The target was a bacterial beta-hydroxyacyl-ACP dehydratase.

Target sequence: MQLNRDEVKVLLHHREPYLMVDRVDQLTDKHVCGVKLHRGDEPYLAGHFPGAPVVPGAMLQEFCTQSAGVLLTRFYSGVADYDSRQTKGHAIGVLSKIGHAKYYSLVKPTGELFAYVDLLEHVANLFKFRARVEQDGQLKAKLQFSLMNLSDEHLL

Starting minibinder sequence: SSAAAEAAQDKLQEQITAIQVIALKELKRQLEKGPDEELMKRFMKMSDLFDDLKNADQEDADDALSDLADYLEENGQEDLIPELEEAVEDYKNN

Folding the sequences together gives this model.
């Protein structure tokens, strides 16, 4: 299954300037491939670093988290025909743990960035993931992290 | 080398994951029957200890193994410790 940006926004509550998933190239109940097309004008590049932009490692974690969120809303929300404009699910896929992470090389501020995210474990409302982040066919990072599906009543 | 270290780590992860499936099977089964905050805490703690071992460098593996082994004993699962010790010993020698 592939998703364009409008279809991603149906499954995610994130919006500009924070939304990082421009499309999804693969989506199953165990795997998602999210894609970010960096333009070079993203807000986090202005300060990191002036005159020498590079994508921050912390933003790679957020990119993987948002990509996993597409999988969670599509397959694990408990809501048929999920629509972020009509369904309260802002607490789906809350980052609960950043696990082991390796960062191999810098990520350029322009071009396509890929997150290949695998669901490793699902128990009750806890989901554990492993991700590879690639740019230009090169491995940039490996991340492990946990998300939890919570209800929106926890957002008071 | 970097490739040899990656291969050794991959082998460790595969071996430890097989043991982890066994160790967490009953907790996972019980949690599927309904929410239980205490069982979820035990599941998360054991899962974290297994993750620590799977991702340990060779110099850290003994400490990660010791922490996991202590928790397995507390939970009556000490029968799994010899296989973990063998996997770590193999990892340290490669």
């Amino acid at each position: 299954m592939q998703l364009n940006r409008d279809e991603v926004k149906v499954l995610l509550h994130h919006r500009e300037p924070y939304l990082m998933v421009d499309r999804v190239d693969q989506l199953t109940d165990k795997h998602v491939c999210g894609v970010k097309l960096h333009r070079g004008d993203e807000p986090y590049l202005a300060g990191h670093f002036p005159g020498a932009p590079v994508v921050p490692g912390a933003m790679l974690q957020e990119f993987c988290t948002q990509s996993a969120g597409v999988l969670l809303t599509r397959f694990y929300s408990g809501v048929a025909d999920y629509d972020s404009r009509q369904t309260k699910g802002h607490a789906i896929g809350v980052l609960s743990k950043i696990g082991h992470a390796k960062y191999y090389s810098l990520v350029k501020p322009t071009g396509e960035l890929f997150a290949y995210v695998d669901l490793l474990e699902h128990v009750a409302n806890l989901f554990k993931f492993r991700a590879r982040v690639e740019q230009d066919g090169q491995l940039k990072a490996k991340l492990q992290f946990s998300l939890m599906n919570l209800s929106d009543e926890h957002l008071l | 080398s970097s490739a040899a270290a990656e291969a050794a780590q991959d082998k460790l992860q595969e071996q430890i994951t097989a043991i982890q499936v066994i160790a967490l099977k009953e907790l996972k089964r019980q949690l599927e029957k309904g929410p239980d905050e205490e069982l979820m805490k035990r599941f998360m703690k054991m899962s974290d200890l297994f993750d620590d071992l799977k991702n340990a460098d060779q110099e850290d593996a003994d400490d990660a193994l010791s922490d996991l082994a202590d928790y397995l004993e507390e939970n009556g699962q000490e029968d799994l410790i010899p296989e973990l010790e063998e996997a770590v010993e193999d990892y340290k020698n490669n």

All structures and effects on binding were computational predictions, and none was measured.

## Variant 1

The binder edits E6→S and D51→W gave a variant that ranked lower than the starting design. E6 had formed a salt bridge with target K142, and D51 with target K128. The variant could not be placed reliably, so its contacts were unknown. Neither serine nor tryptophan can pair with a lysine's charge, and either loss may have mattered.

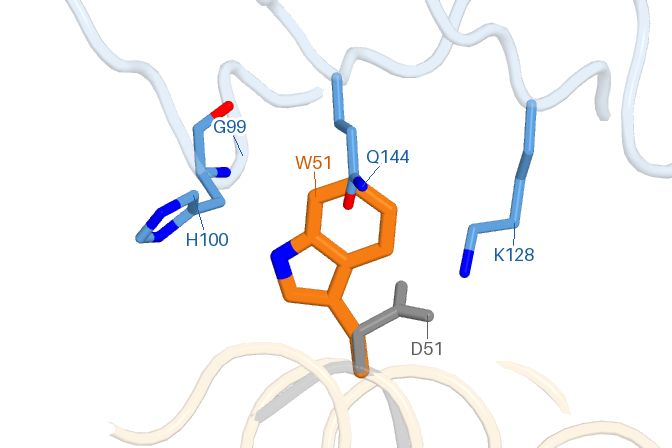
D51→W overlaid on the earlier design's pose, with the old side chain in gray, the new one in orange and target G99, H100, K128 and Q144 in blue. These views use one predicted model apiece and draw its polar contacts as dashes; the description keeps to bonds found in a majority of the models.

## Variant 2

With E6→D and L31→S, the design ranked lower than the start. No dependable pose emerged. Aspartate retains the charge that paired E6 with target K142 but has less reach, while serine lacks the nonpolar bulk that L31 had rested against target V123. The two possible costs could not be separated.

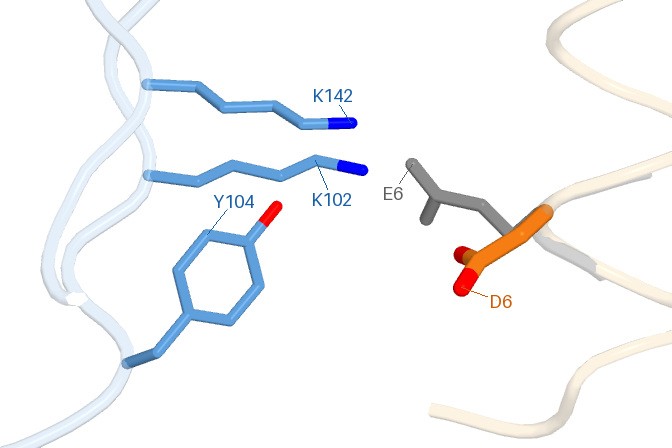
E6→D superimposed on the earlier design's pose, with target K102, Y104 and K142.

## Variant 3

Combining L31→M and N55→Q lowered the ranking, leaving the starting design as the running best. L31 had touched target V123, and N55 had lain against target H100 while hydrogen-bonding to Q144. Both replacements were longer but chemically similar, suggesting a sensitivity to shape, although the new pose was too uncertain to confirm this.

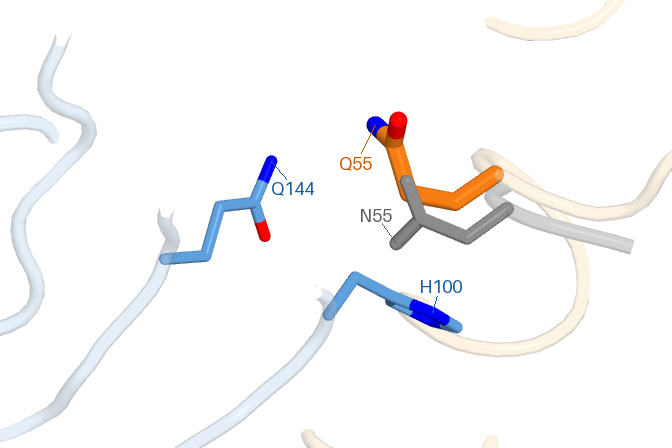
N55→Q beside target H100 and Q144.

## Variant 4

The variant carrying Q20→D and K54→M ranked far higher and became the running best. Neither original residue had held a steady contact with the target. D20 now formed a salt bridge with target K128, and M54 packed against target H100 and Q144. Adding an acid and removing a positive charge plausibly suited these lysine-rich strands, though neither edit was tested alone.

The binder also shifted. Its E6 left target K142 for K102, and its D10 gained a salt bridge to K102 and a hydrogen bond to Y104. Packing was lost between binder L31 and target V123, and between binder N55 and target H100.

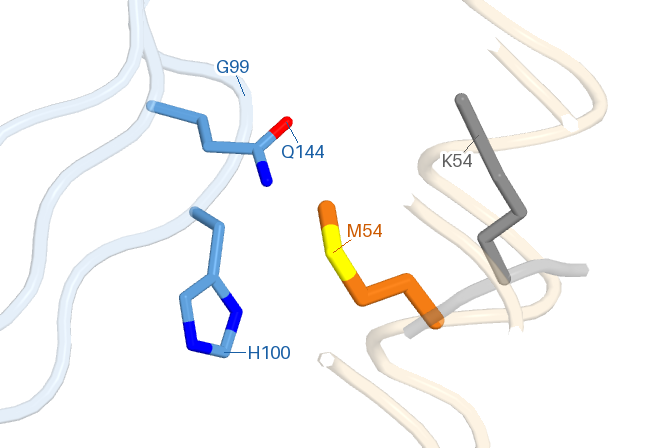
K54→M with target G99, H100 and Q144.

## Variant 5

K25→I together with L39→Q ranked far lower than the running best. K25 had packed against target E121 and L39 against target V123, but the variant had no trustworthy placement. Isoleucine removed a positive charge near an acid, and glutamine put a polar amide where a hydrophobic contact had been. Either could explain the decline.

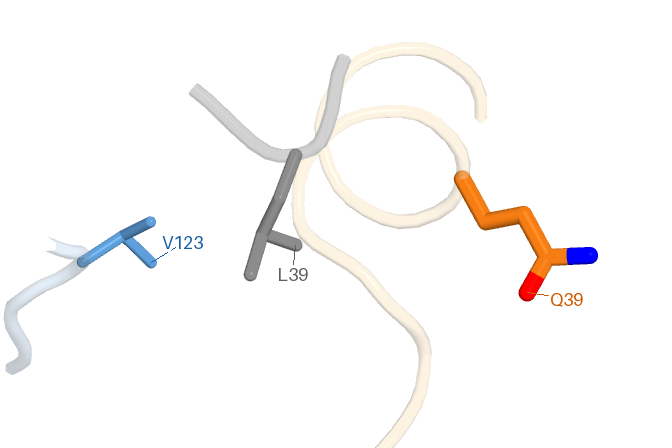
L39→Q overlaid on the earlier design's pose, next to target V123.

## Variant 6

After the edits D10→W and E14→A, the ranking was much lower. D10 had engaged target K102 and Y104, while E14 had formed a salt bridge with target K142. The new contacts could not be resolved, but stripping these acids from the binder's first helix probably spoiled its charge match with the target.

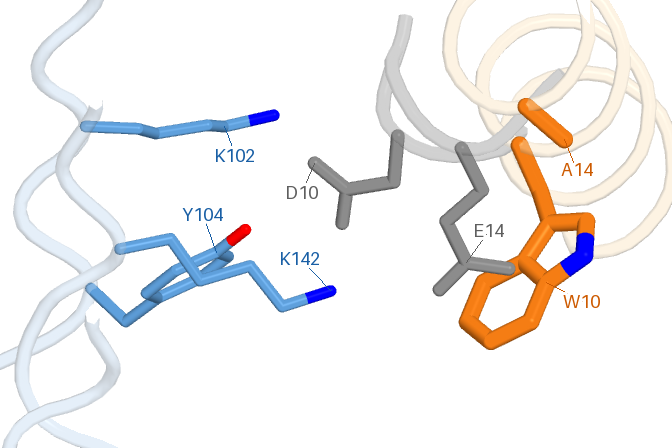
D10→W and E14→A on the earlier design's pose, with target K102, Y104 and K142.

## Variant 7

M40→V paired with D67→E ranked higher, and both edits were carried forward. M40, on the second helix, had packed against target A124, whereas V40 only grazed target residues V123 to L126. Position 67, on the third helix, made no lasting target contact before or after. Elsewhere, binder T17 gained packing with target L120, and binder K25 loosened from target E121. A smaller residue may have fitted better beside the target loop, but the contacts did not clearly explain the gain.

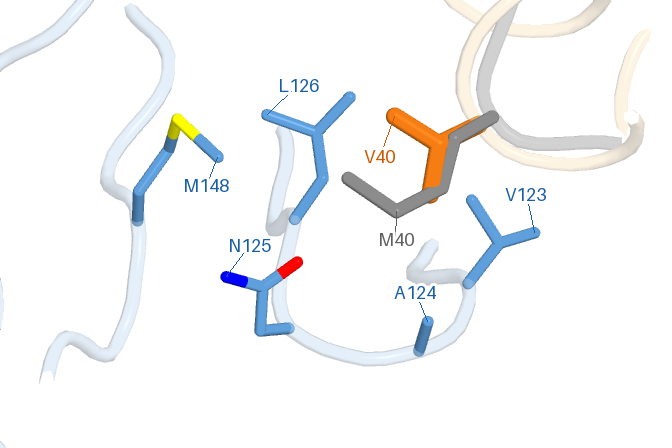
M40→V with target V123, A124, N125, L126 and M148.

## Variant 8

A variant with K25→I and D48→A ranked far lower than the new running best. K25 had been only brushing target E121, while D48 had held a salt bridge to target K97. Loss of that bridge was a plausible cause. However, the pose was unresolved, and K25→I had also appeared in variant 5, so it could not be cleared.

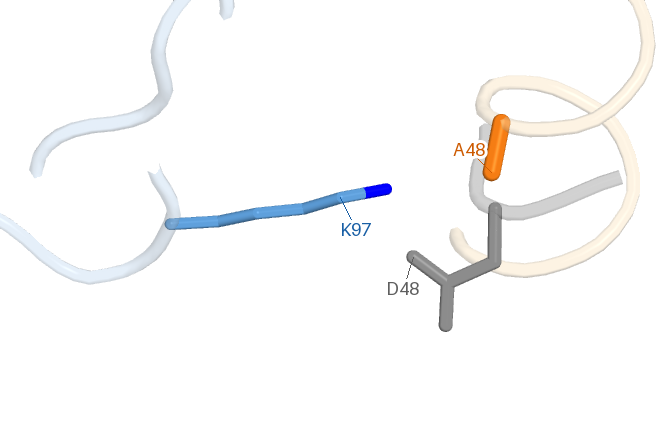
D48→A beside target K97.

## Variant 9

Introducing E6→D and F43→Y sent the ranking much lower. E6 had contacted target K102 and Y104, and F43 had nestled among target E121, H122, V123, L126 and K128. No reliable arrangement was predicted for the variant. Tyrosine's hydroxyl may have been hard to accommodate in that crowded site, or the shorter acid may have fallen short of its partners.

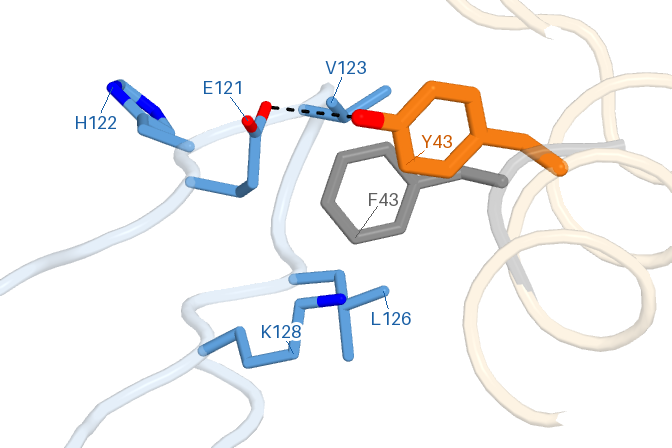
F43→Y among target E121, H122, V123, L126 and K128.

## Variant 10

The combination of E6→A and M44→H ranked far lower. Alanine could not reproduce E6's salt bridge to target K102 and offered little surface to Y104. Histidine is more polar and less flexible than the methionine that had lain against target L126. These remained chemical inferences, since the variant's position on the target was uncertain.

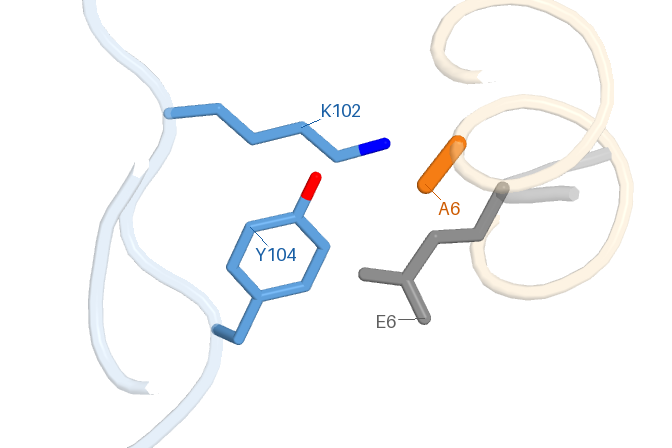
E6→A superimposed on the earlier design's pose, with target K102 and Y104.

## Variant 11

With Q9→A and N55→K, the design ranked lower than the running best. Q9 had hydrogen-bonded to target K102, and A9 made no stable contact. N55 had hydrogen-bonded to target H100 and the backbone of G99, both of which K55 merely skimmed. Binder D51 also lost its packing with target G99 and its salt bridge to K128. The decline probably reflected this thinning of the polar network.

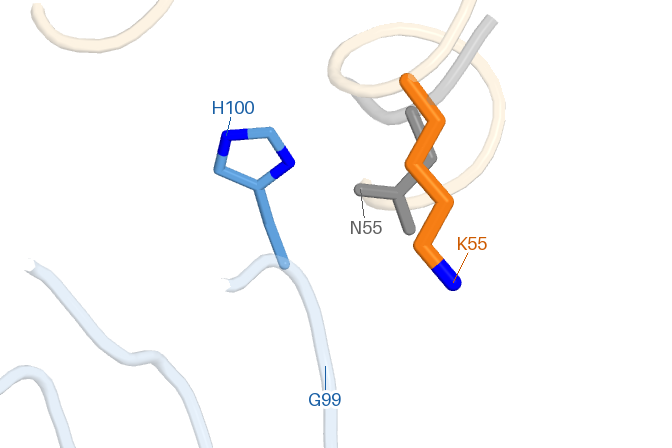
N55→K near target G99 and H100.

## Variant 12

D10→S and K28→T produced a far lower ranking. S10 kept none of D10's contacts with target K102 and Y104, and binder E6 lost its packing there too. T28 still touched target V123 but lacked the lysine's salt bridge to E121 and hydrogen bond to the H122 backbone. Short, neutral side chains apparently could not replace the charged ones at one or both ends of the first helix.

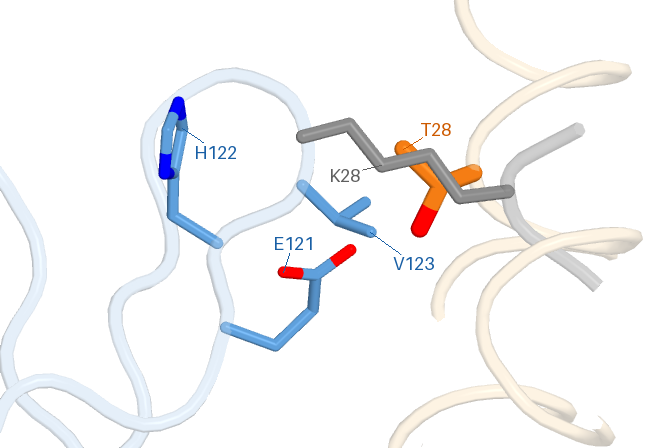
K28→T with target E121, H122 and V123.

## Variant 13

The variant bearing L24→S and D48→Q ranked much lower. L24 had packed against target E121 and D48 had paired with target K97, but the new contacts could not be assigned. As in variant 8, neutralizing position 48 accompanied a large drop. This was consistent with a need for its charge, although losing leucine's bulk may also have contributed.

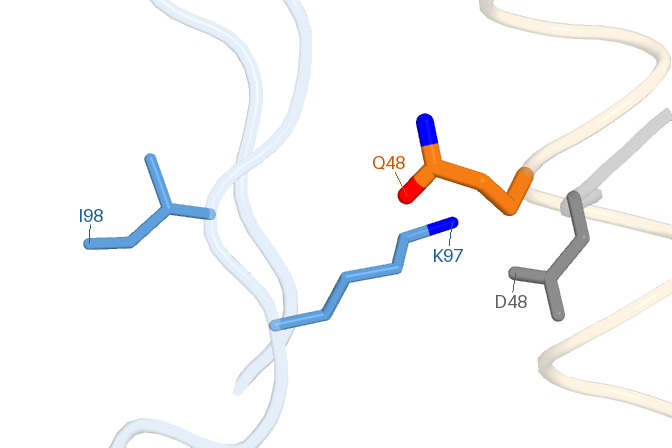
D48→Q beside target K97 and I98.

## Variant 14

With E6→M and L24→M, the variant ranked far lower. M6 still lay against target Y104 but lost the glutamate's packing and salt bridge with K102. M24 did not maintain leucine's contact with target E121, and binder F43 lost its packing with target H122. Hydrophobic character alone seemed insufficient at one or both edited positions.

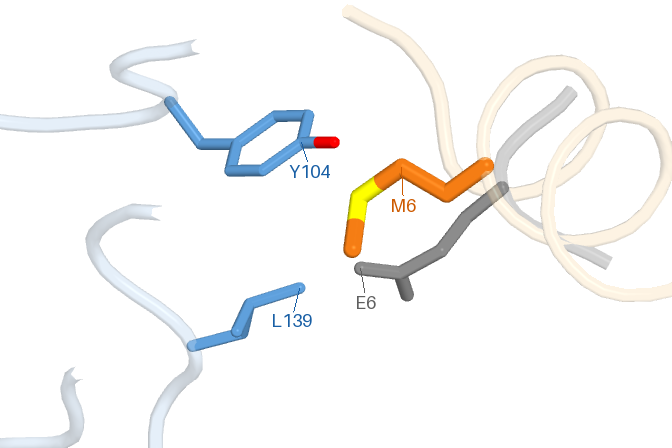
E6→M with the old binder overlaid on the new pose, alongside target Y104 and L139.

## Variant 15

L39→V combined with V88→F ranked higher, and both edits were kept. V39 preserved the packing against target V123, retaining the nonpolar character that glutamine had removed in variant 5. Position 88, on the fourth helix, had no persistent target contact in either form. New packing joined binder K28, V40 and D51 to target E121, L126 and K97, respectively, while binder T17 lost its packing with target L120. The helices may have settled more closely onto the target, but neither edit could be credited alone.

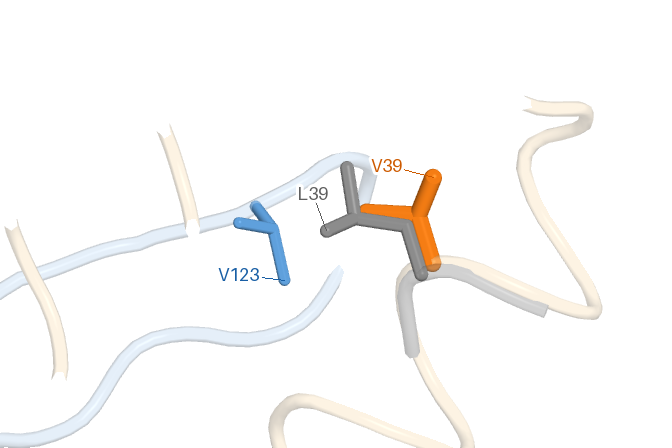
L39→V next to target V123.

## Final design

Variant 15 was the best overall, ranking far higher than the start with a confidently predicted interface. It carried Q20→D, L39→V, M40→V, K54→M, D67→E and V88→F.

Final sequence: SSAAAEAAQDKLQEQITAIDVIALKELKRQLEKGPDEEVVKRFMKMSDLFDDLMNADQEDADDALSELADYLEENGQEDLIPELEEAFEDYKNN

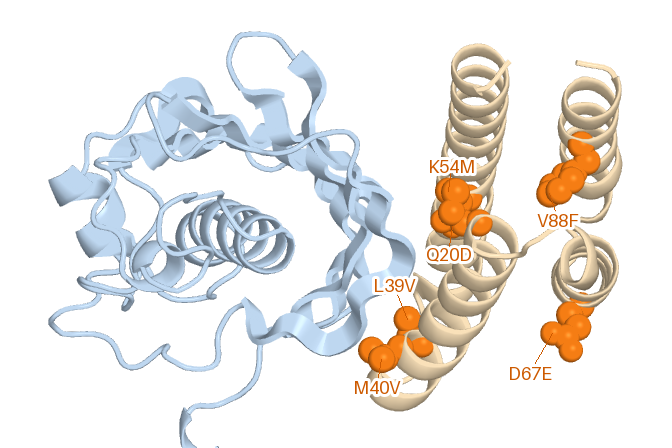
The whole final complex, with the target in pale blue, the binder in pale orange and side chains that differ from the start as orange spheres.

## What the predictions favored

The predictions favored acidic binder residues facing the lysines on the target's strands. On the first helix, D10 paired with target K102, E14 with K142 and D20 with K128, while E6 lay against target K102 and Y104. On the second helix, D48 paired with target K97, and D51 with both K97 and K128. The target's acidic E121 was matched by a long, positive side chain, binder K28.

Around target V123 and L126, the preferred binder surface was nonpolar, with compact valines at 39 and 40, phenylalanine at 43 and methionine at 44. Binder L24 and K25 added packing against target E121, as did binder M54 against target H100. The binder's neutral amides Q9 and N55 supplied hydrogen bonds to target K102 and to G99 and H100, respectively.

The predictions argued against neutralizing the interface acids, shortening binder E6, replacing binder K25, K28, Q9 or N55, and adding polar groups to the hydrophobic patch. Because every variant carried paired edits, this overall pattern was better supported than the preference at any single position.